Changing a nanobody against a GRAM domain protein

The target, a GRAM domain-containing protein from Eubacteriales: MKKNLFIVSFCYHGLLGGDIIADDNAITYKTGKLTIPANLRNLEMKYTDIAGITEDRALFLPAVTIHMRSGESYKFVVFFARKRFCELLRSHGVM

The starting binder, a nanobody numbered sequentially along its chain: QVQLQESGGGLVQAGGSLRLSCAASGRTFSSLNMGWFRQAPGKEREFVATIISFNGRTYYTDSVKGRFTISRDNAKNTVYLQMNSLKPDDTAVYYCAANDGGVFSYKDQEGYDYWGQGTQVTVSS

Co-folded model of the target and the binder:
Amino acid sequence: MKKNLFIVSFCYHGLLGGDIIADDNAITYKTGKLTIPANLRNLEMKYTDIAGITEDRALFLPAVTIHMRSGESYKFVVFFARKRFCELLRSHGVM
Amino acid sequence: QVQLQESGGGLVQAGGSLRLSCAASGRTFSSLNMGWFRQAPGKEREFVATIISFNGRTYYTDSVKGRFTISRDNAKNTVYLQMNSLKPDDTAVYYCAANDGGVFSYKDQEGYDYWGQGTQVTVSS
Repeated sequence: MKKNLFIVSFCYHGLLGGDIIADDNAITYKTGKLTIPANLRNLEMKYTDIAGITEDRALFLPAVTIHMRSGESYKFVVFFARKRFCELLRSHGVM
Repeated sequence: QVQLQESGGGLVQAGGSLRLSCAASGRTFSSLNMGWFRQAPGKEREFVATIISFNGRTYYTDSVKGRFTISRDNAKNTVYLQMNSLKPDDTAVYYCAANDGGVFSYKDQEGYDYWGQGTQVTVSS
């Protein structure tokens, strides 16, 4: 299992399966779905552009909302590893 | 379910001021992202201002920066739009809008889940 890869669903008019990949500078959501705008199919969120996060739930599923400094926010169901995902974000100064 | 009710519209002379109010009922008001949009006759509805629930930051369309101020009063479940130095080009129906979490794109109508019925603002020269 890649320690920097997270299986997620993007909350965008329903749940859109994909992955978040973390590197030294950003997390990036990627999906193969063609039914959403192209800019959201490969969504880069640089740590320096993130104002904070909110932990939440969608029914029984653990979720995280990423609040951008620009005013946008993006909500992801994070399957299985939400605690590790949030800890990774905190290690990059997000919170 | 959230219900939004605007008030405070009317007729005002150019250079004047008006304060719009939007009362919210239903869900917890303090968690709502709140915005104002406007629509002039024959034009598309356009973004005016937003206030973000997470951190209280405000954003404005360029044509109103420095003249309009969005604010919220969580105790009264109300968002306000203070409009100063009004111009005839500000004439429009003003709509209150709310987003209750999930995906939020504050400039786009699709980023808001709930809408008021609108209040008319008319600025005469």

The site spans target strands carrying F10 and C11, A51 to T54, T65 and H67, and G71 to K75, along with nearby loops and a helix. In the binder's CDR2, F54 lies against target A51, G52 and H67, while R57 and Y59 hydrogen-bond to the backbone of target R69. Binder Y59 also rests on target S70 and G71. In CDR3, V103 meets target F10 and Y12, F104 makes a backbone-to-backbone hydrogen bond with target S73, and Y106 covers target G71.

All structures and binding outcomes here are computed predictions, not measurements. Each step changes the parent, meaning the best design so far, and the changes always name binder residues.

Step 1. Is the E110→S variant a stronger binder than the parent? Prediction: no, about equivalent. Neither the glutamate nor the serine at this CDR3 position keeps a steady contact with the target, so removing the charge appears to cost nothing here. The starting design remains the parent.

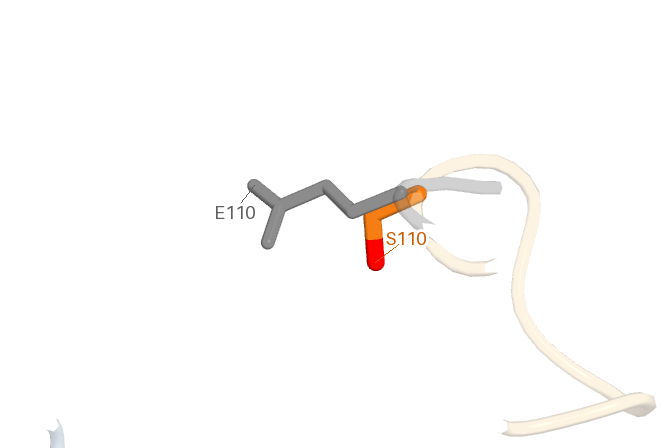
E110→S, with no target residue near enough to draw; close-ups show the old side chain in gray, the new in orange and target residues in blue. Throughout, dashed lines are the polar contacts of just the one model drawn; the discussion ignores those that don't recur across predictions.

Step 2. Would T58→A/F104→Y be likely to compromise the binder's hold? Prediction: unlikely; the hold probably stays the same. Position 58 in CDR2 has no lasting contact either way. Binder F104 bonds to the backbone of target S73, whereas the tyrosine packs against target Y12, and binder Y106 gains a hydrogen bond to the backbone of target S70. These differences may offset one another. Neither change is kept.

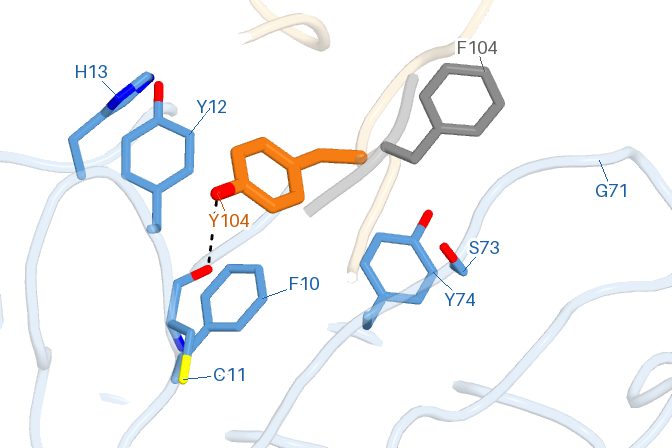
F104→Y beside target F10, Y12, S73 and Y74.

Step 3. Briefly, what does T58→A/Y106→F do to binding? Prediction: no real effect. Position 58 again stays clear of the target. Without its hydroxyl, the ring at binder 106 still covers target G71 and also reaches E72, which suggests that the hydroxyl is dispensable. The parent stands.

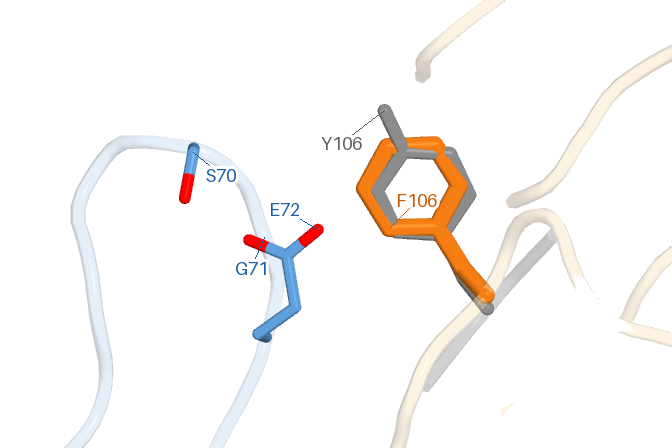
Y106→F with target S70, G71 and E72.

Step 4. How should F104→I/Y106→A rank against the parent in binding? Prediction: below it. The parent's contacts from these positions to target S73 and G71 cannot be followed, because the variant has no reliably modelled placement. Both earlier changes here preserved a ring and were tolerated, so losing aromatic surface is a plausible cause, though either change could be responsible. Both are dropped.

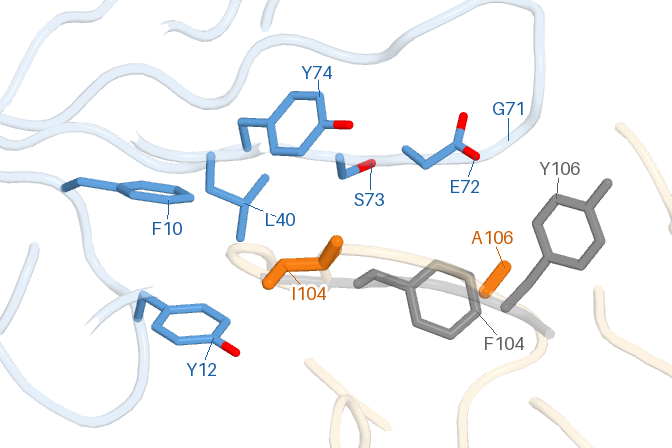
F104→I/Y106→A near target Y12, G71, E72 and S73.

Step 5. Is V103→S/G111→Y likely to harm binding? Prediction: no, it is likely beneficial. Binder V103 packs against target F10 and Y12. Serine retains the F10 contact and adds hydrogen bonds to the backbone of target C11 and K75, as suits a small polar residue beside strands. The new tyrosine at 111 settles against target Y12, where glycine offered no steady contact. The credit cannot be divided, and both changes enter the new parent.

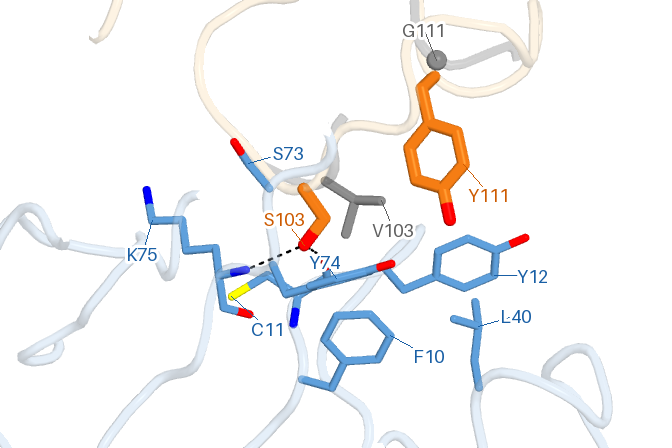
V103→S/G111→Y with target F10, C11, Y12 and K75.

Step 6. Is the S105→R variant a stronger binder than the parent? Prediction: yes, much stronger. Serine at this CDR3 position only grazes target E72. Arginine lies along target E72 and Y74 and hydrogen-bonds to Y74. Its length and polar tip probably explain the gain, and its positive charge may also suit the nearby glutamate. This single change is carried forward.

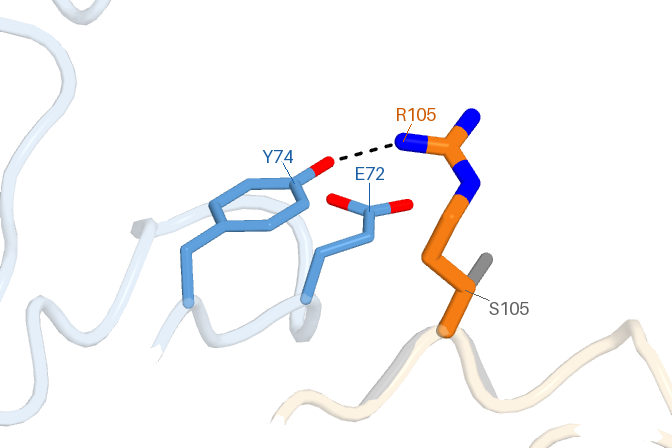
S105→R with target E72 and Y74.

Step 7. Would R105→Y be likely to compromise the binder's hold? Prediction: yes, severely. Tyrosine still meets target E72 but loses both the packing and the hydrogen bond with target Y74, and binder S103 comes away from target F10. A rigid, neutral ring seems unable to follow arginine's path and may disturb the surrounding loop. R105 stays.

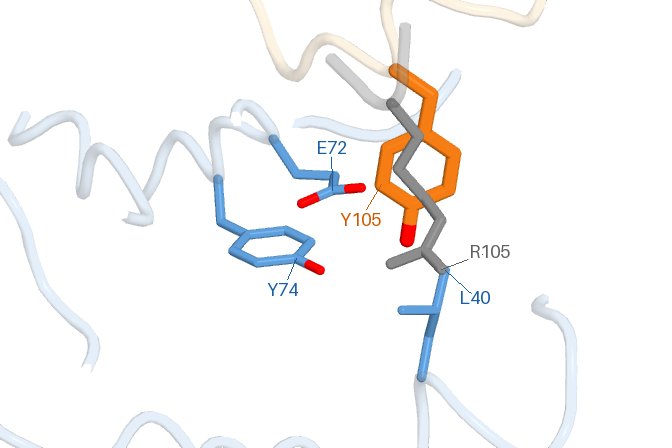
R105→Y beside target L40, E72 and Y74.

Step 8. Briefly, what does F54→L/G101→H do to binding? Prediction: impairs it greatly. In this parent, binder F54 covers target A51, G52, T54 and H67, of which leucine keeps only H67. In CDR3, G101 brushes target T65 and K75, and histidine only K75. The backbone of binder E110 gains a hydrogen bond to target H13. The shrunken patch at 54 is a likely cause, although histidine may contribute. The parent is retained.

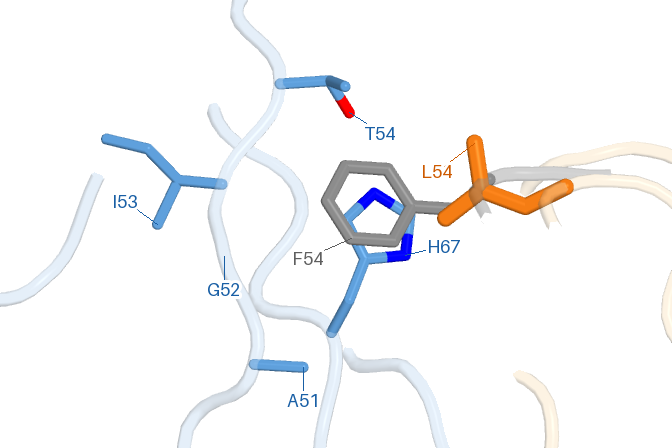
F54→L over target A51, G52, T54 and H67.

Step 9. How should I52→V/R57→Q rank against the parent in binding? Prediction: level with it. Isoleucine and valine at binder 52 both just skim target G71. Binder R57 by now makes only glancing contact with target R69, and glutamine makes none that lasts. These CDR2 side chains seem to contribute little, and neither change is adopted.

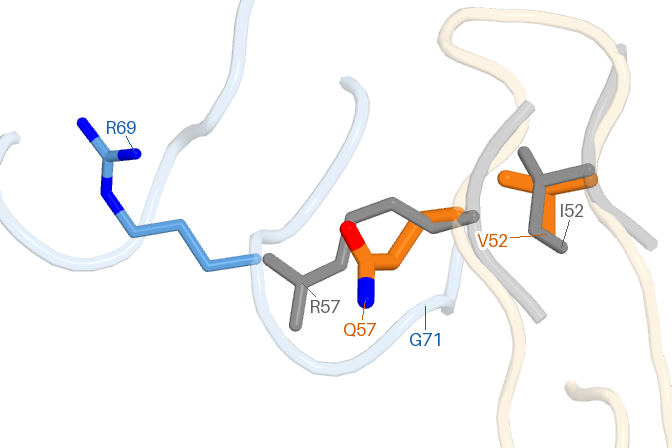
I52→V/R57→Q near target R69 and G71.

Step 10. Is F54→R/R105→L likely to harm binding? Prediction: yes, it is likely harmful. Arginine at binder 54 packs against and hydrogen-bonds to target H67, but gives up target A51, G52 and T54. Leucine at 105 keeps target E72 and Y74 and adds L40, yet cannot make the hydrogen bond to Y74. Each position trades something away, and their shares of the loss are unknown. The parent stands.

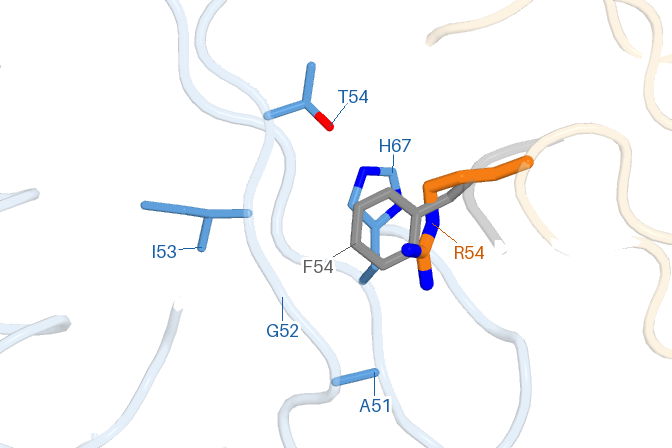
F54→R over target A51, G52, T54 and H67.

Step 11. Is the F54→M/R105→K variant a stronger binder than the parent? Prediction: no, much weaker. The model cannot place it with confidence, so there are no new contacts to compare with the parent's around target H67 and Y74. Methionine keeps the hydrophobicity and lysine the charge, but both lack the flat groups they replace, which may matter at either position. Neither is kept.

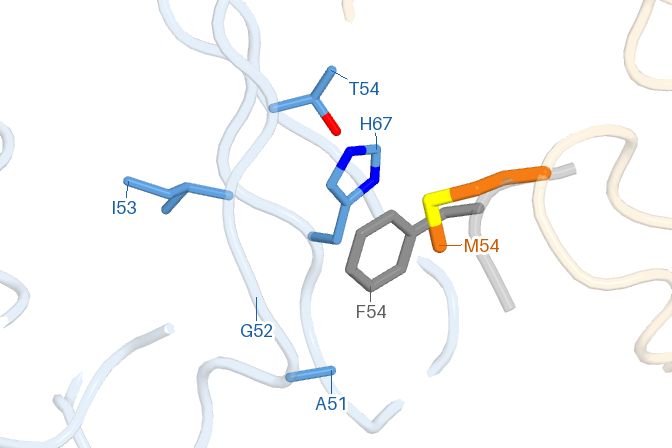
F54→M with target A51, G52, T54 and H67.

Step 12. Would R105→T/E110→V be likely to compromise the binder's hold? Prediction: yes, badly. Threonine reaches target E72 but not Y74. Binder E110, which in this parent hydrogen-bonds to target Y12, becomes a valine that merely brushes target H13. Losing both hydrogen bonds could explain the fall. The neutral result at 110 in step 1 need not apply now that the residue has a partner. Both changes are discarded.

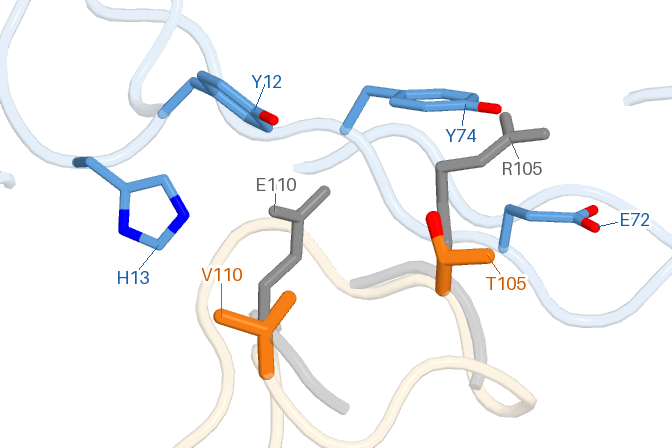
R105→T/E110→V with target Y12, H13, E72 and Y74.

Step 13. Briefly, what does G101→N do to binding? Prediction: no appreciable effect. Binder G101 lightly touches target T65 and K75, and asparagine is just as loosely engaged with target D56 and K75. There appears to be room for a side chain, but this one finds no firm partner. The parent keeps glycine.

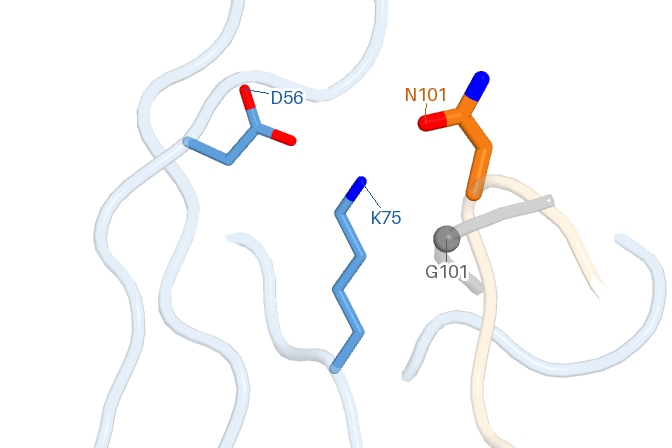
G101→N near target D56 and K75.

Step 14. How should Y59→L/S103→P rank against the parent in binding? Prediction: far below it. Leucine at binder 59 loses the hydrogen bond to the backbone of target R69, which binder R57 takes up, and only skims target S70 and G71. Proline packs against target F10, Y12 and Y74 but, having neither a hydroxyl nor a backbone NH, loses serine's bonds to C11 and K75. Binder R105 and Y111 also stop packing on target Y74 and Y12, respectively. The disruption seems to spread through CDR3, and the pair is rejected.

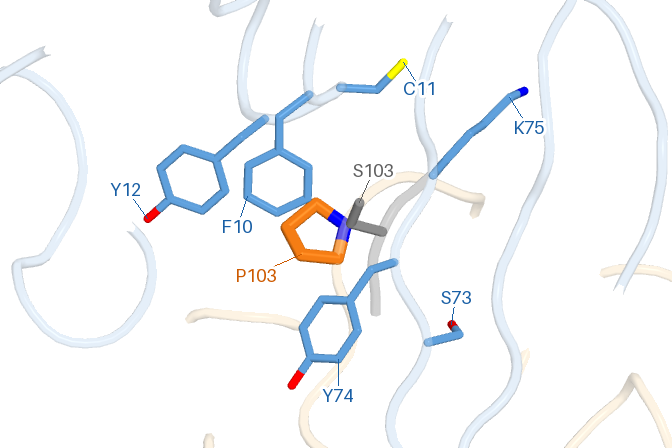
S103→P among target F10, C11, Y12, Y74 and K75.

Step 15. Is G101→E/R105→G likely to harm binding? Prediction: yes, it is likely very harmful. Glutamate at binder 101 makes no steady contact, even with the positively charged target K75 that glycine brushes. Glycine at 105 loses target Y74 and scarcely meets E72. Given steps 6 and 7, removing the arginine is the likelier cause, though it is not isolated here. The parent stands.

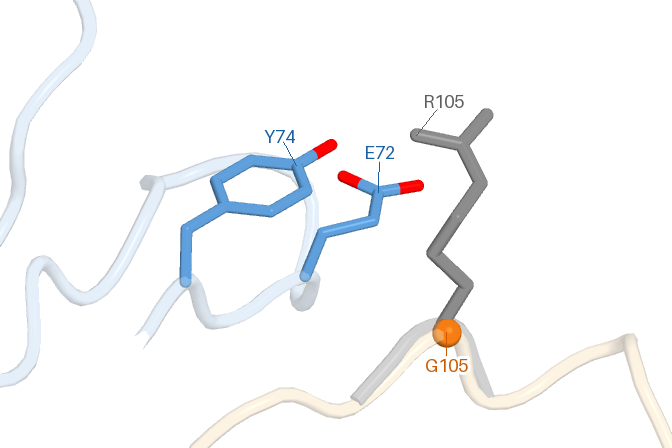
R105→G with target E72 and Y74.

Step 16. Is the F54→W/G101→M variant a stronger binder than the parent? Prediction: yes, much stronger. Tryptophan keeps a broad ring over target A51, G52 and H67, though it gives up T54. Methionine replaces glycine's faint contacts with packing against target Y12 and H13, rings that suit a flexible nonpolar chain. The backbone of binder E110 bonds to target H13, while binder Y59 loses its bond to target R69. The new packing at 101 is a plausible source of the gain, but neither change is tested alone. Both enter the new parent.

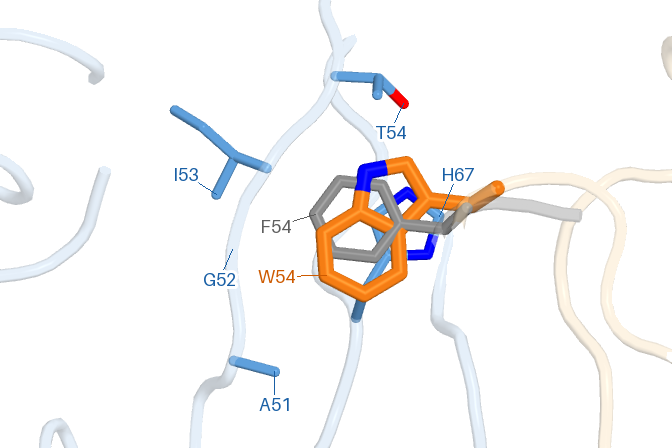
F54→W over target A51, G52, T54 and H67.

Step 17. Would Y59→S/S103→I be likely to compromise the binder's hold? Prediction: yes, severely. Serine at binder 59 loses tyrosine's contact with target G71. Isoleucine at 103 packs against target Y12 and Y74 in place of F10 and forfeits the bonds to C11 and K75. Binder G102 gains a backbone bond with target K75, but binder M101 leaves target Y12 and binder E110 loses its bond to target H13. As in step 14, a nonpolar residue at 103 may unsettle the loop, with the change at 59 possibly adding to the loss. Neither is kept.

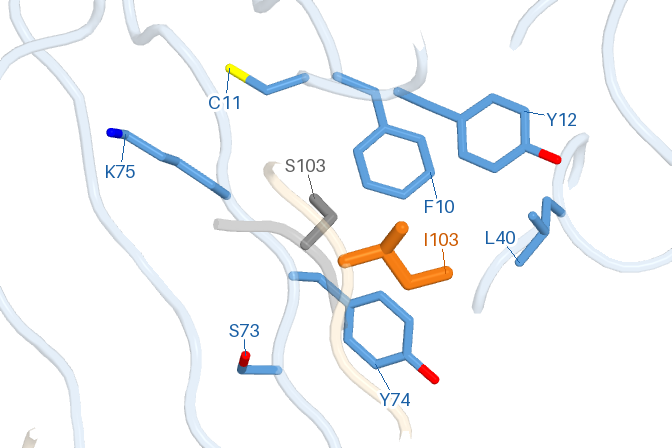
S103→I among target F10, C11, Y12, Y74 and K75.

Step 18. Briefly, what does G102→A/S103→F do to binding? Prediction: impairs it greatly. In the parent, binder G102 sits lightly against target T65, S73 and K75, next to the hydrogen-bonded S103. The variant yields no trustworthy arrangement on the target. Crowding by either larger side chain, or loss of serine's bonds, is plausible but cannot be confirmed from contacts. The parent is retained.

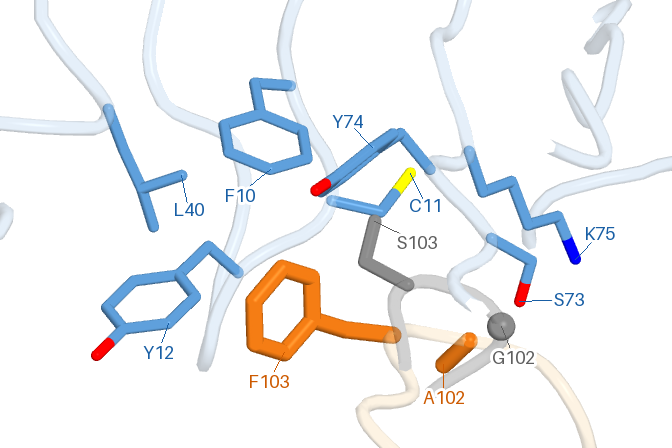
G102→A/S103→F near target F10, C11, S73 and K75.

The best design comes from step 16 and carries F54→W/G101→M/V103→S/S105→R/G111→Y. It has a confidently modelled interface and is predicted to bind far better than the start.

Its sequence: QVQLQESGGGLVQAGGSLRLSCAASGRTFSSLNMGWFRQAPGKEREFVATIISWNGRTYYTDSVKGRFTISRDNAKNTVYLQMNSLKPDDTAVYYCAANDMGSFRYKDQEYYDYWGQGTQVTVSS

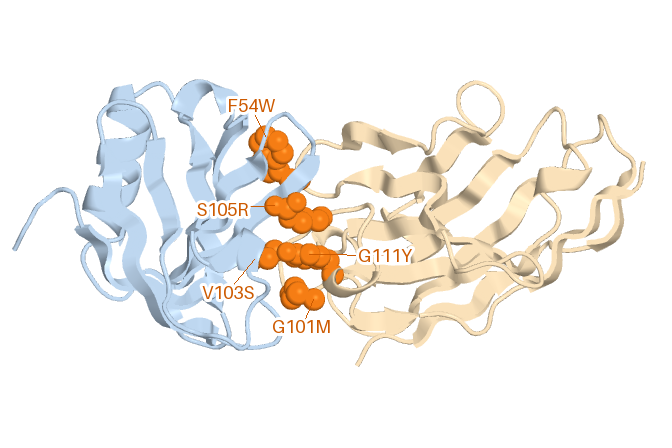
The whole final complex, with the target pale blue, the binder pale orange and side chains that differ from the start as orange spheres.

The predictions favor a binder that engages this target mainly through CDR3. The clearest preference is for arginine at binder 105, lying along target E72 and hydrogen-bonding to Y74. They also favor a small polar serine at 103 for the backbone of target C11 and K75, with methionine at 101 and tyrosine at 111 against target Y12. CDR2 is best served by a broad aromatic at 54, over target A51, G52 and H67. Apart from the arginine, these preferences rest on paired changes.

The predictions further favor keeping rings at binder 59 and 106 over target G71, an aromatic at 104 beside target S73, and G102 and E110 as they are. Binder positions 52, 57 and 58 appear tolerant of the changes tried. What they suggest avoiding is replacing R105, even with lysine, removing the ring at 54, and putting proline or a bulky nonpolar side chain at 103.